The target is a Halobacterial output domain-containing protein from Natrarchaeobaculum sulfurireducens.

Target sequence: MTDETTHPESEPFWLPAGETSQPVTETLHVQFDSETDDLVVTIVEAVATVTDQETLEMEPLFDTIDGSALNELVQSAQDRNQPVEVSFSYQECRITASSSGAVLVEPPDD

Starting nanobody, numbered sequentially along the chain: DVQLVESGGGLVQPGGSLRLSCAASESILSLINVAWYRQGPGEQRELVAVISIRGMPIYADSVKGRFTISRDNAKNMVYLLMSNLRPEDTAVYYCNRNRNAPWGQGTQVTVSS

This is the structural model for those sequences.
């Protein structure tokens, strides 16, 4: 039996808060081309997507890691065909940048 | 008020392909990020892919390597090319500029043998 005896008003605007604030739960994958893409922008935009933030309201990536140094390391490893991954935390997400050109953004747990 | 309209869904066998289209009533798709979402039976709507204003594609891990999002600014269109489709890809697919903007009707994709 359905438990429909309690009937609050059917308010369309009173949709579950989860629908309007539903978090990203999957790891996001971005392919970064070092010749055409800015790695710092790539990371910040991907994290903004996971956390549903405006990029202007986010702390700068530089407060967490030197983005220029990260880019130089990844590009140098790519030029040498060396598999290198760098992982760090930013905005409670776990970020992995790879010499393969992959950037992974793992959403925060809870 | 700009409305985004989804199209291109259908019935397809596992391993097949479909291309979804997202059109706007005005030429605004080059000025916004555009995202594809999907909602399967009994599931919450989940993010599938995003293409940024700069043209950077972002994918959920479950679709990476199988789906390709793209933007054609001359045609004012965003596309989602879905390849190697699986039954778990069955859903209504929506495009939107963010999760707070009004949702369209979506386009149904059914992957079944």
């Amino acid at each position: 039996m359905t438990d429909e005896t309690t009937h609050p008003e059917s308010e369309p605007f009173w949709l579950p808060a989860g629908e309007t604030s539903q978090p990203v739960t999957e790891t996001l994958h971005v392919q970064f081309d070092s010749e055409t893409d800015d790695l710092v922008v790539t990371i910040v935009e991907a994290v903004a997507t996971v956390t549903d933030q405006e990029t202007l309201e986010m702390e700068p990536l530089f407060d967490t890691i030197d983005g220029s140094a990260l880019n130089e390391l990844v590009q140098s490893a790519q030029d040498r065909n060396q598999p290198v991954e760098v992982s760090f935390s930013y905005q409670e997400c776990r970020i992995t940048a790879s010499s393969s050109g992959a950037v992974l953004v793992e959403p925060p747990d809870d | 008020d700009v409305q985004l309209v989804e199209s291109g869904g259908g019935l397809v066998q596992p391993g097949g392909s479909l291309r979804l289209s997202c059109a706007a009533s005005e030429s605004i798709l080059s000025l916004i990020n555009v995202a594809w979402y999907r909602q399967g039976p009994g599931e919450q709507r989940e993010l599938v892919a995003v293409i940024s204003i700069r043209g950077m594609p972002i994918y959920a891990d479950s679709v990476k390597g199988r789906f390709t999002i793209s933007r054609d600014n001359a045609k004012n269109m965003v596309y989602l090319l879905m390849s190697n489709l699986r039954p778990e890809d069955t859903a209504v697919y929506y495009c939107n500029r963010n999760r707070n903007a009004p949702w369209g009707q979506g386009t149904q994709v059914t992957v079944s043998s």

All structures and binding changes here come from computer predictions, not lab measurements.

R54H, in CDR2, leaves predicted affinity about level. The binder's R54 forms a salt bridge with E45 on a target helix, while histidine rests against E45 without one. The charge pairing therefore seems dispensable, and the starting design remains the incumbent.

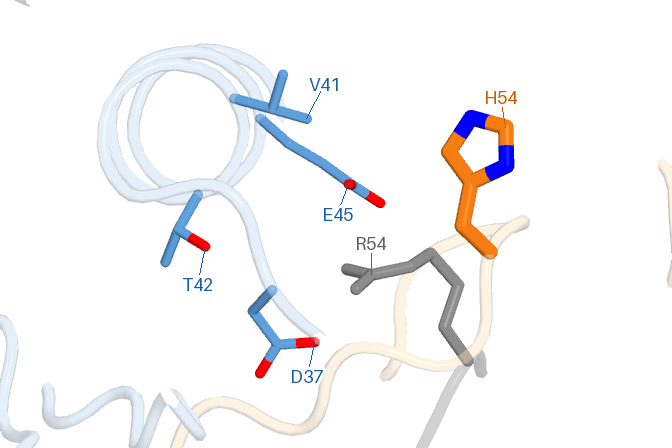
R54H near target T42 and E45, with the old side chain gray, the new one orange and target residues blue. Throughout, dashed lines are the polar contacts of just the one model drawn; the discussion ignores those that don't recur across predictions.

Y59L, also in CDR2, makes no appreciable difference in silico. Tyrosine and leucine both hydrogen-bond backbone to backbone with H29 on a target strand, which needs no particular side chain. Binder Q44 gains a hydrogen bond to target E19, but the substitution is not kept.

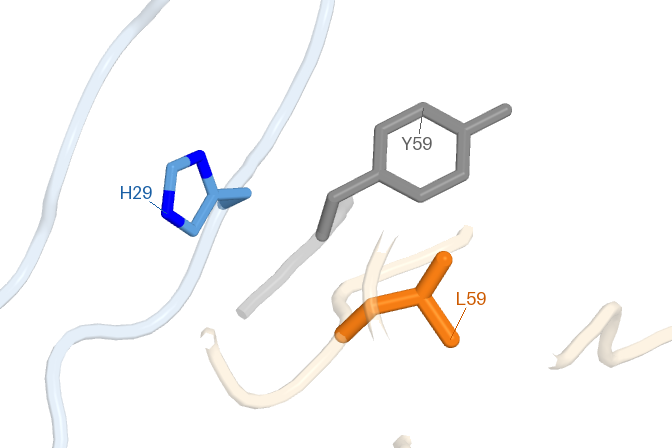
Y59L beside target H29.

With M56L in CDR2, predicted affinity rises. Methionine lies against target V30, T42 and E45; leucine keeps V30 and E45 and trades T42 for A46. The pose shifts, bringing binder N33 against target T49. A shorter, branched hydrophobe may fit better between the target's strand and helix. This variant becomes the incumbent.

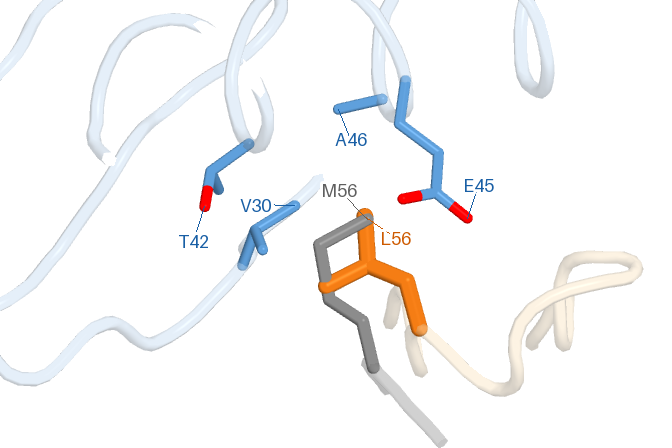
M56L among target V30, T42, E45 and A46.

N33S, in CDR1, underperforms in silico. Asparagine leans on target T49, which the shorter serine hardly reaches. Binder A35, Y37 and L47 pick up contacts around target F13 and W14, apparently without compensating, so N33 stays.

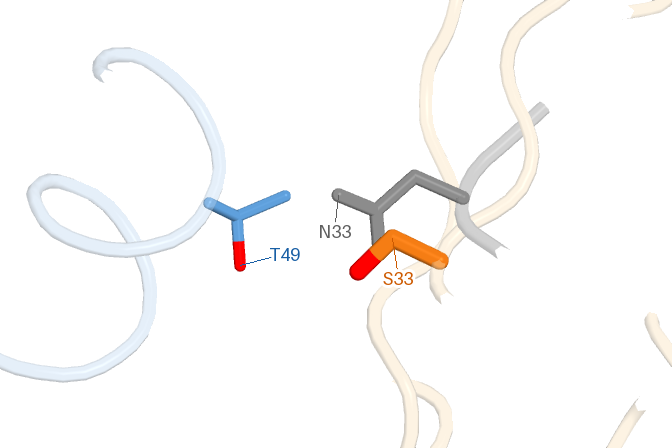
N33S next to target T49.

For the CDR2 pair L56Y/Y59T, predicted affinity falls sharply. The model cannot place this variant reliably, so there are no new contacts to read. Tyrosine might crowd leucine's spot against target V30, E45 and A46, or threonine might disturb the backbone pairing with target H29. The effects cannot be separated, and both substitutions are dropped.

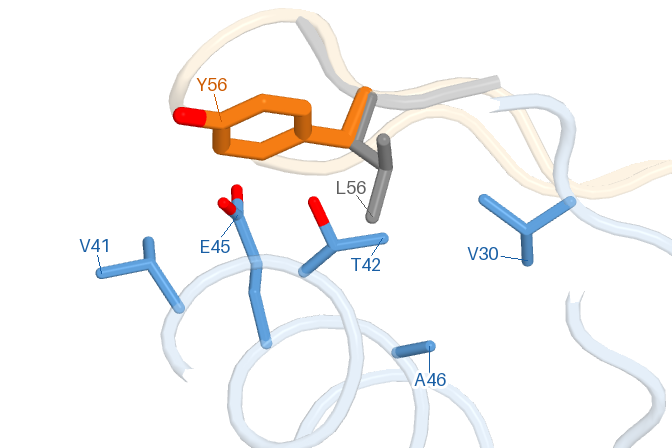
L56Y near target V30, E45 and A46, with the variant overlaid on the earlier pose.

S52G, in CDR2, is predicted to diminish binding greatly. The incumbent's serine hydrogen-bonds to target E45 and nestles against E45 and T49. The variant has no dependable binding mode, but glycine removes the hydroxyl and adds backbone flexibility, and either could matter. Serine stays.

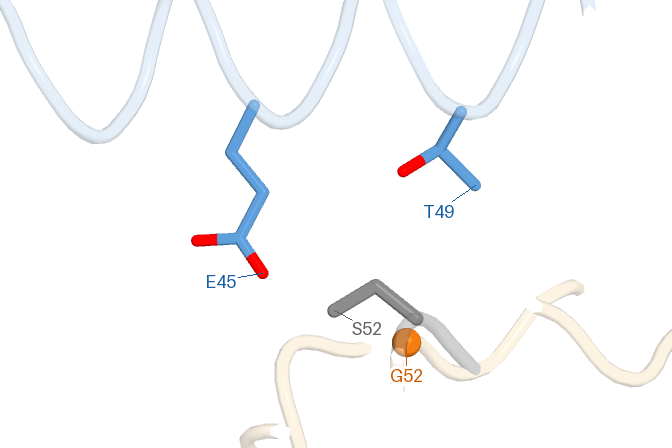
S52G near target E45 and T49, overlaid on the earlier pose.

I58R, further along CDR2, underperforms by a wide margin in silico and is discarded. Isoleucine occupies a largely hydrophobic patch formed by target L28, V30, A46, T49 and V50. The arginine variant's placement is uncertain, plausibly because burying a long, charged side chain there is costly.

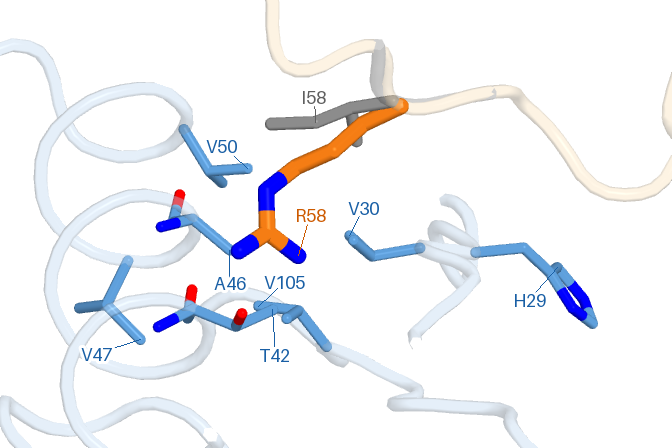
I58R near target V30, A46 and V50, overlaid on the earlier pose.

S52V/N98Q sends predicted affinity steeply down, and no trustworthy complex emerges. Valine cannot reproduce serine's hydrogen bond to target E45, and in CDR3 the longer glutamine may misalign the one from binder N98 to target D52. Either could be responsible, and neither is kept.

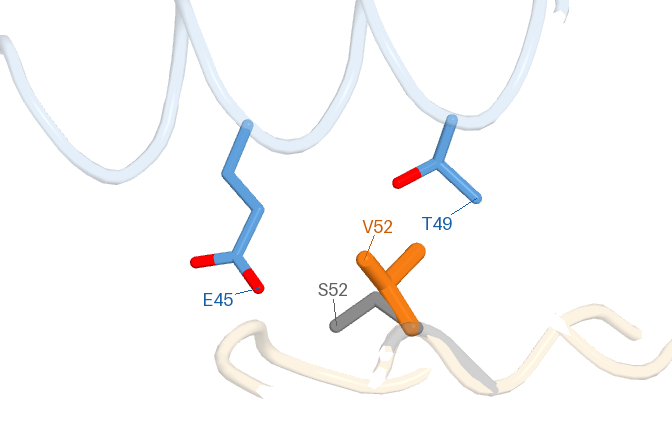
S52V near target E45 and T49, overlaid on the earlier pose.

S52Y/L56F is likewise predicted to diminish binding severely, with the docking unresolved. Aromatic rings replace both the serine against target E45 and T49 and the leucine against target V30, E45 and A46. Crowding at the helix is a reasonable guess, though it cannot be pinned on either ring. The incumbent stands.

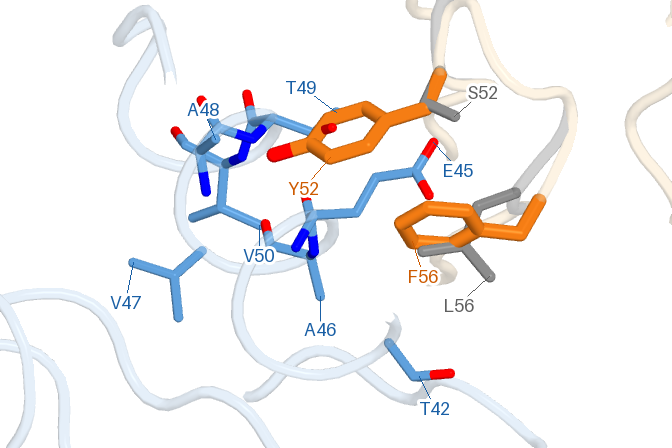
S52Y/L56F near target E45, A46 and T49, overlaid on the earlier pose.

Y59W underperforms in silico. The backbone bond to target H29 survives, but the pose shifts: binder N33 leaves target T49, and binder S52 and L56 lose their packing against target E45. New contacts from binder R99 to target S21 and D52, and from binder N100 to D52, seem a poor exchange. Since leucine was tolerated, tryptophan's bulk may be the trouble. Y59 stays.

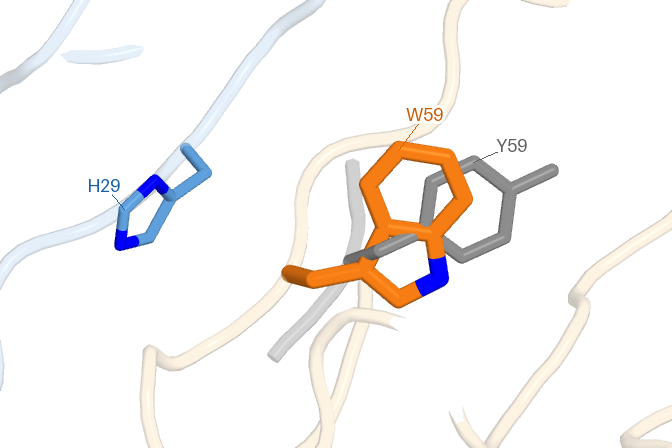
Y59W beside target H29.

P57T, in CDR2, is predicted to boost binding. Proline only grazes target H29 and V30, whereas threonine makes a backbone-to-backbone hydrogen bond with target Q31. Proline has no amide hydrogen to donate, so replacing it probably lets CDR2 extend its pairing along the target strand. Binder N33, S52 and I58 give up some packing against target T49, E45 and V50, respectively, yet this becomes the incumbent.

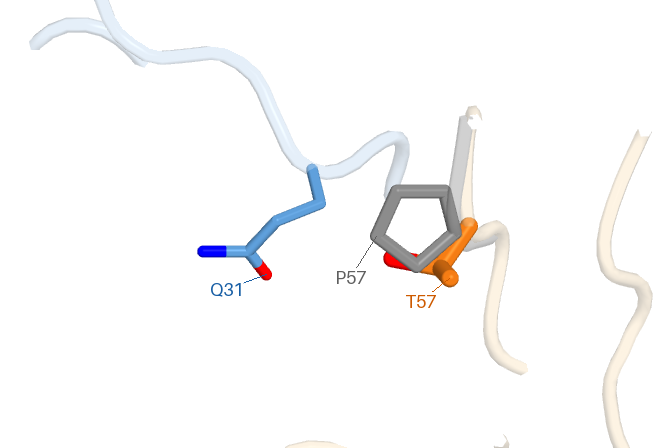
P57T beside target Q31.

Predicted affinity falls with R99I, in CDR3. Arginine has no consistent partner, while isoleucine settles against target F13, W14, L15 and P16 in a shifted pose. That looks like a good hydrophobic match, so the contacts do not explain the loss. It is not adopted.

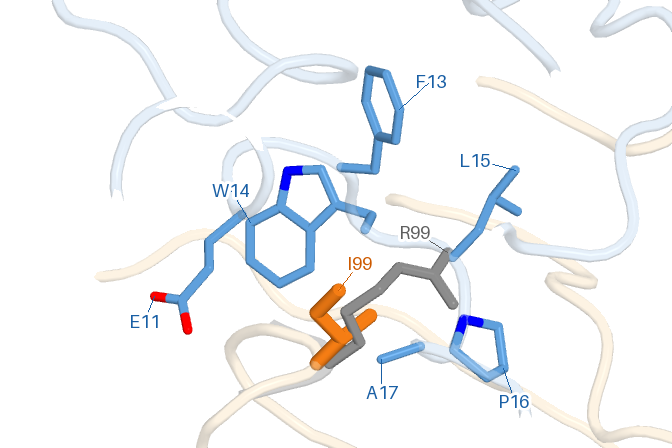
R99I near target F13, W14, L15 and P16, with the old binder overlaid on the new pose.

I58M/R99I performs on a par with the incumbent in silico. Methionine keeps isoleucine's contacts with target L28, V30, A46 and T49 and adds V50, while binder I99 now meets target W14 and P23. A backbone bond from binder L47 to target V24 appears, and one from binder D61 to target T27 disappears. Because R99I alone was unfavorable, methionine may be offsetting it, but I58M is untested on its own. Neither is carried forward.

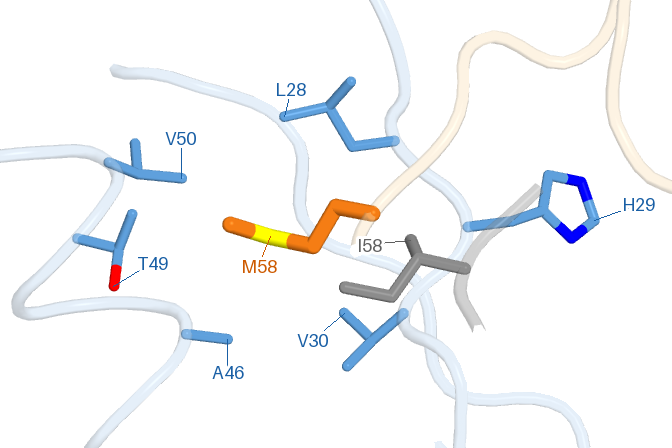
I58M among target L28, V30, A46, T49 and V50.

The CDR3 pair R97M/N100P outperforms the incumbent in silico and replaces it. Binder R97 had no regular contact, but M97 bonds backbone to backbone with G18 in a target loop. Binder N100 only brushed target D52, and P100 just brushes target G18 and E19. Meanwhile the binder's framework Y37 gains a hydrogen bond to the backbone of target P16 and packs against A17 and Q22. The pair may shape CDR3 so that this stretch of the target can lie against the framework, though neither substitution can be credited alone.

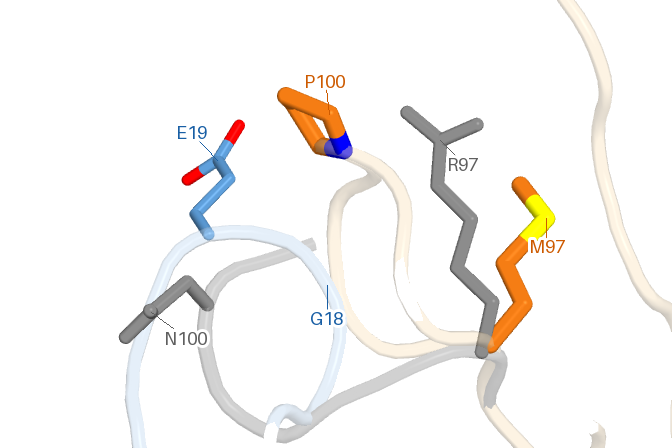
R97M/N100P near target G18 and E19, with the old binder overlaid on the new pose.

On this new background, R99I is predicted to diminish binding sharply. Arginine skims target G18 and isoleucine skims A17, so little changes directly. However, binder Y37 loses its hydrogen bond to target P16 and its packing with A17 and Q22, merely resting on P16 instead. The harm is probably indirect, through how this target segment is seated. R99 stays.

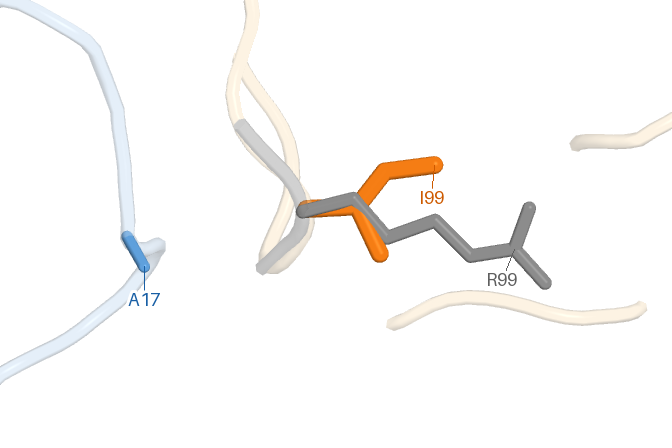
R99I near target A17.

L56F/T57Q underperforms in silico and is set aside. Glutamine preserves the backbone bond to target Q31 and adds packing there, but phenylalanine touches only target E45, losing leucine's V30 and A46. The pose shifts, and binder Y37 abandons target P16, A17 and Q22 as it and binder A35 and V50 engage target F13. A poorly fitting ring would agree with the earlier aromatic variants at 56, but each of these carries a second substitution.

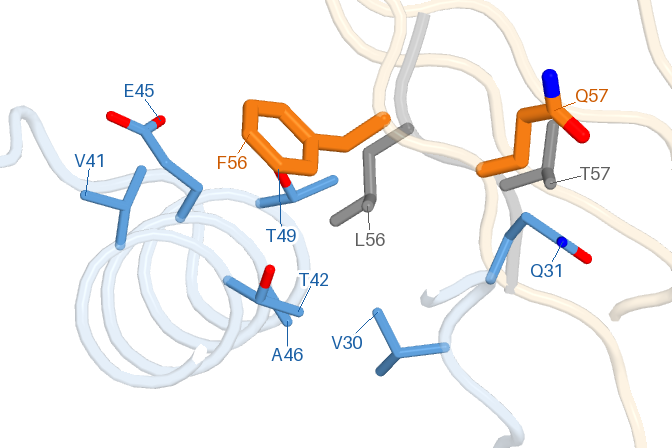
L56F/T57Q near target V30, Q31, E45 and A46.

With the reversion T57P, predicted affinity falls a long way. The backbone bond to target Q31 goes, leaving proline in faint contact with target H29 and V30. In the shifted pose, binder S52 and I58 regain packing on target E45 and V50, but binder Y37 loses target P16 and Q22, and binder L47 loses target L15. This supports the idea that position 57 needs a free backbone amide, and threonine stays.

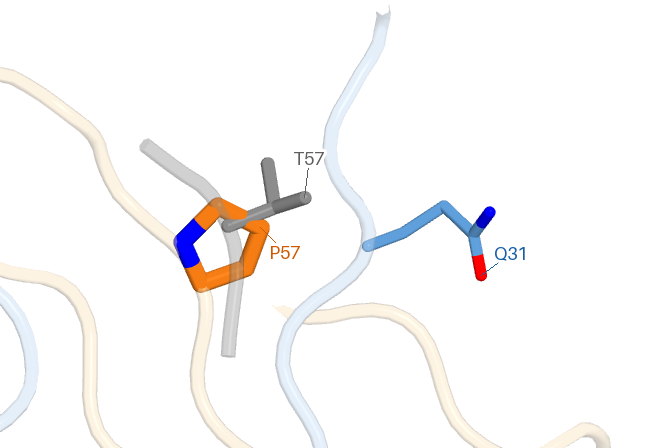
T57P beside target Q31.

The best design overall carries M56L/P57T/R97M/N100P. It far outperforms the starting nanobody in silico, and its interface is modelled with confidence.

Final sequence: DVQLVESGGGLVQPGGSLRLSCAASESILSLINVAWYRQGPGEQRELVAVISIRGLTIYADSVKGRFTISRDNAKNMVYLLMSNLRPEDTAVYYCNMNRPAPWGQGTQVTVSS

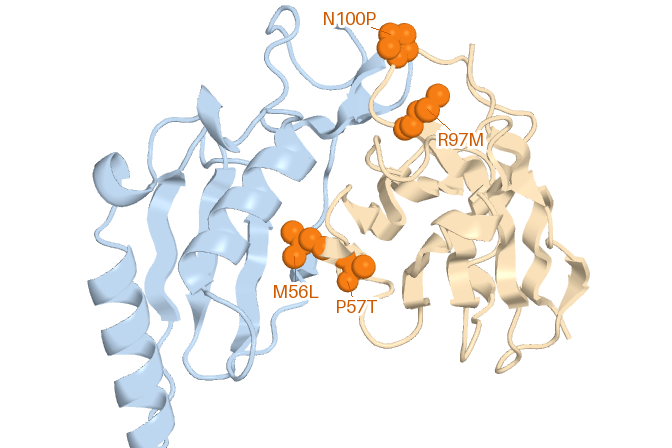
The final complex, with the target pale blue, the binder pale orange and side chains that differ from the start as orange spheres.

For this target, the predictions favor a binder that pairs backbone to backbone along T27 to Q31, using binder positions 57, 59 and 61. Threonine suits 57, and 59 accepts tyrosine or leucine. Between that strand and the target helix they favor aliphatic side chains: leucine at binder 56, and isoleucine or possibly methionine at 58, together covering target L28, V30, A46 and T49. Target E45 is best met by a small, hydrogen-bonding serine at binder 52, while the salt bridge from binder 54 appears optional.

They also favor a CDR3 with M97 and P100 together, R99 retained and N98 bonding to target D52. In that arrangement, the backbones of binder 97 and 101 pair with target G18 and E19, and the framework aromatics Y37 and W103 lie against target A17 and Q22.

On the binder, the predictions argue against proline at 57, arginine at 58, glycine at 52, tryptophan at 59, serine at 33 and isoleucine alone at 99. Larger residues at 52 and aromatics at 56 also look unfavorable, though that evidence comes only from paired substitutions.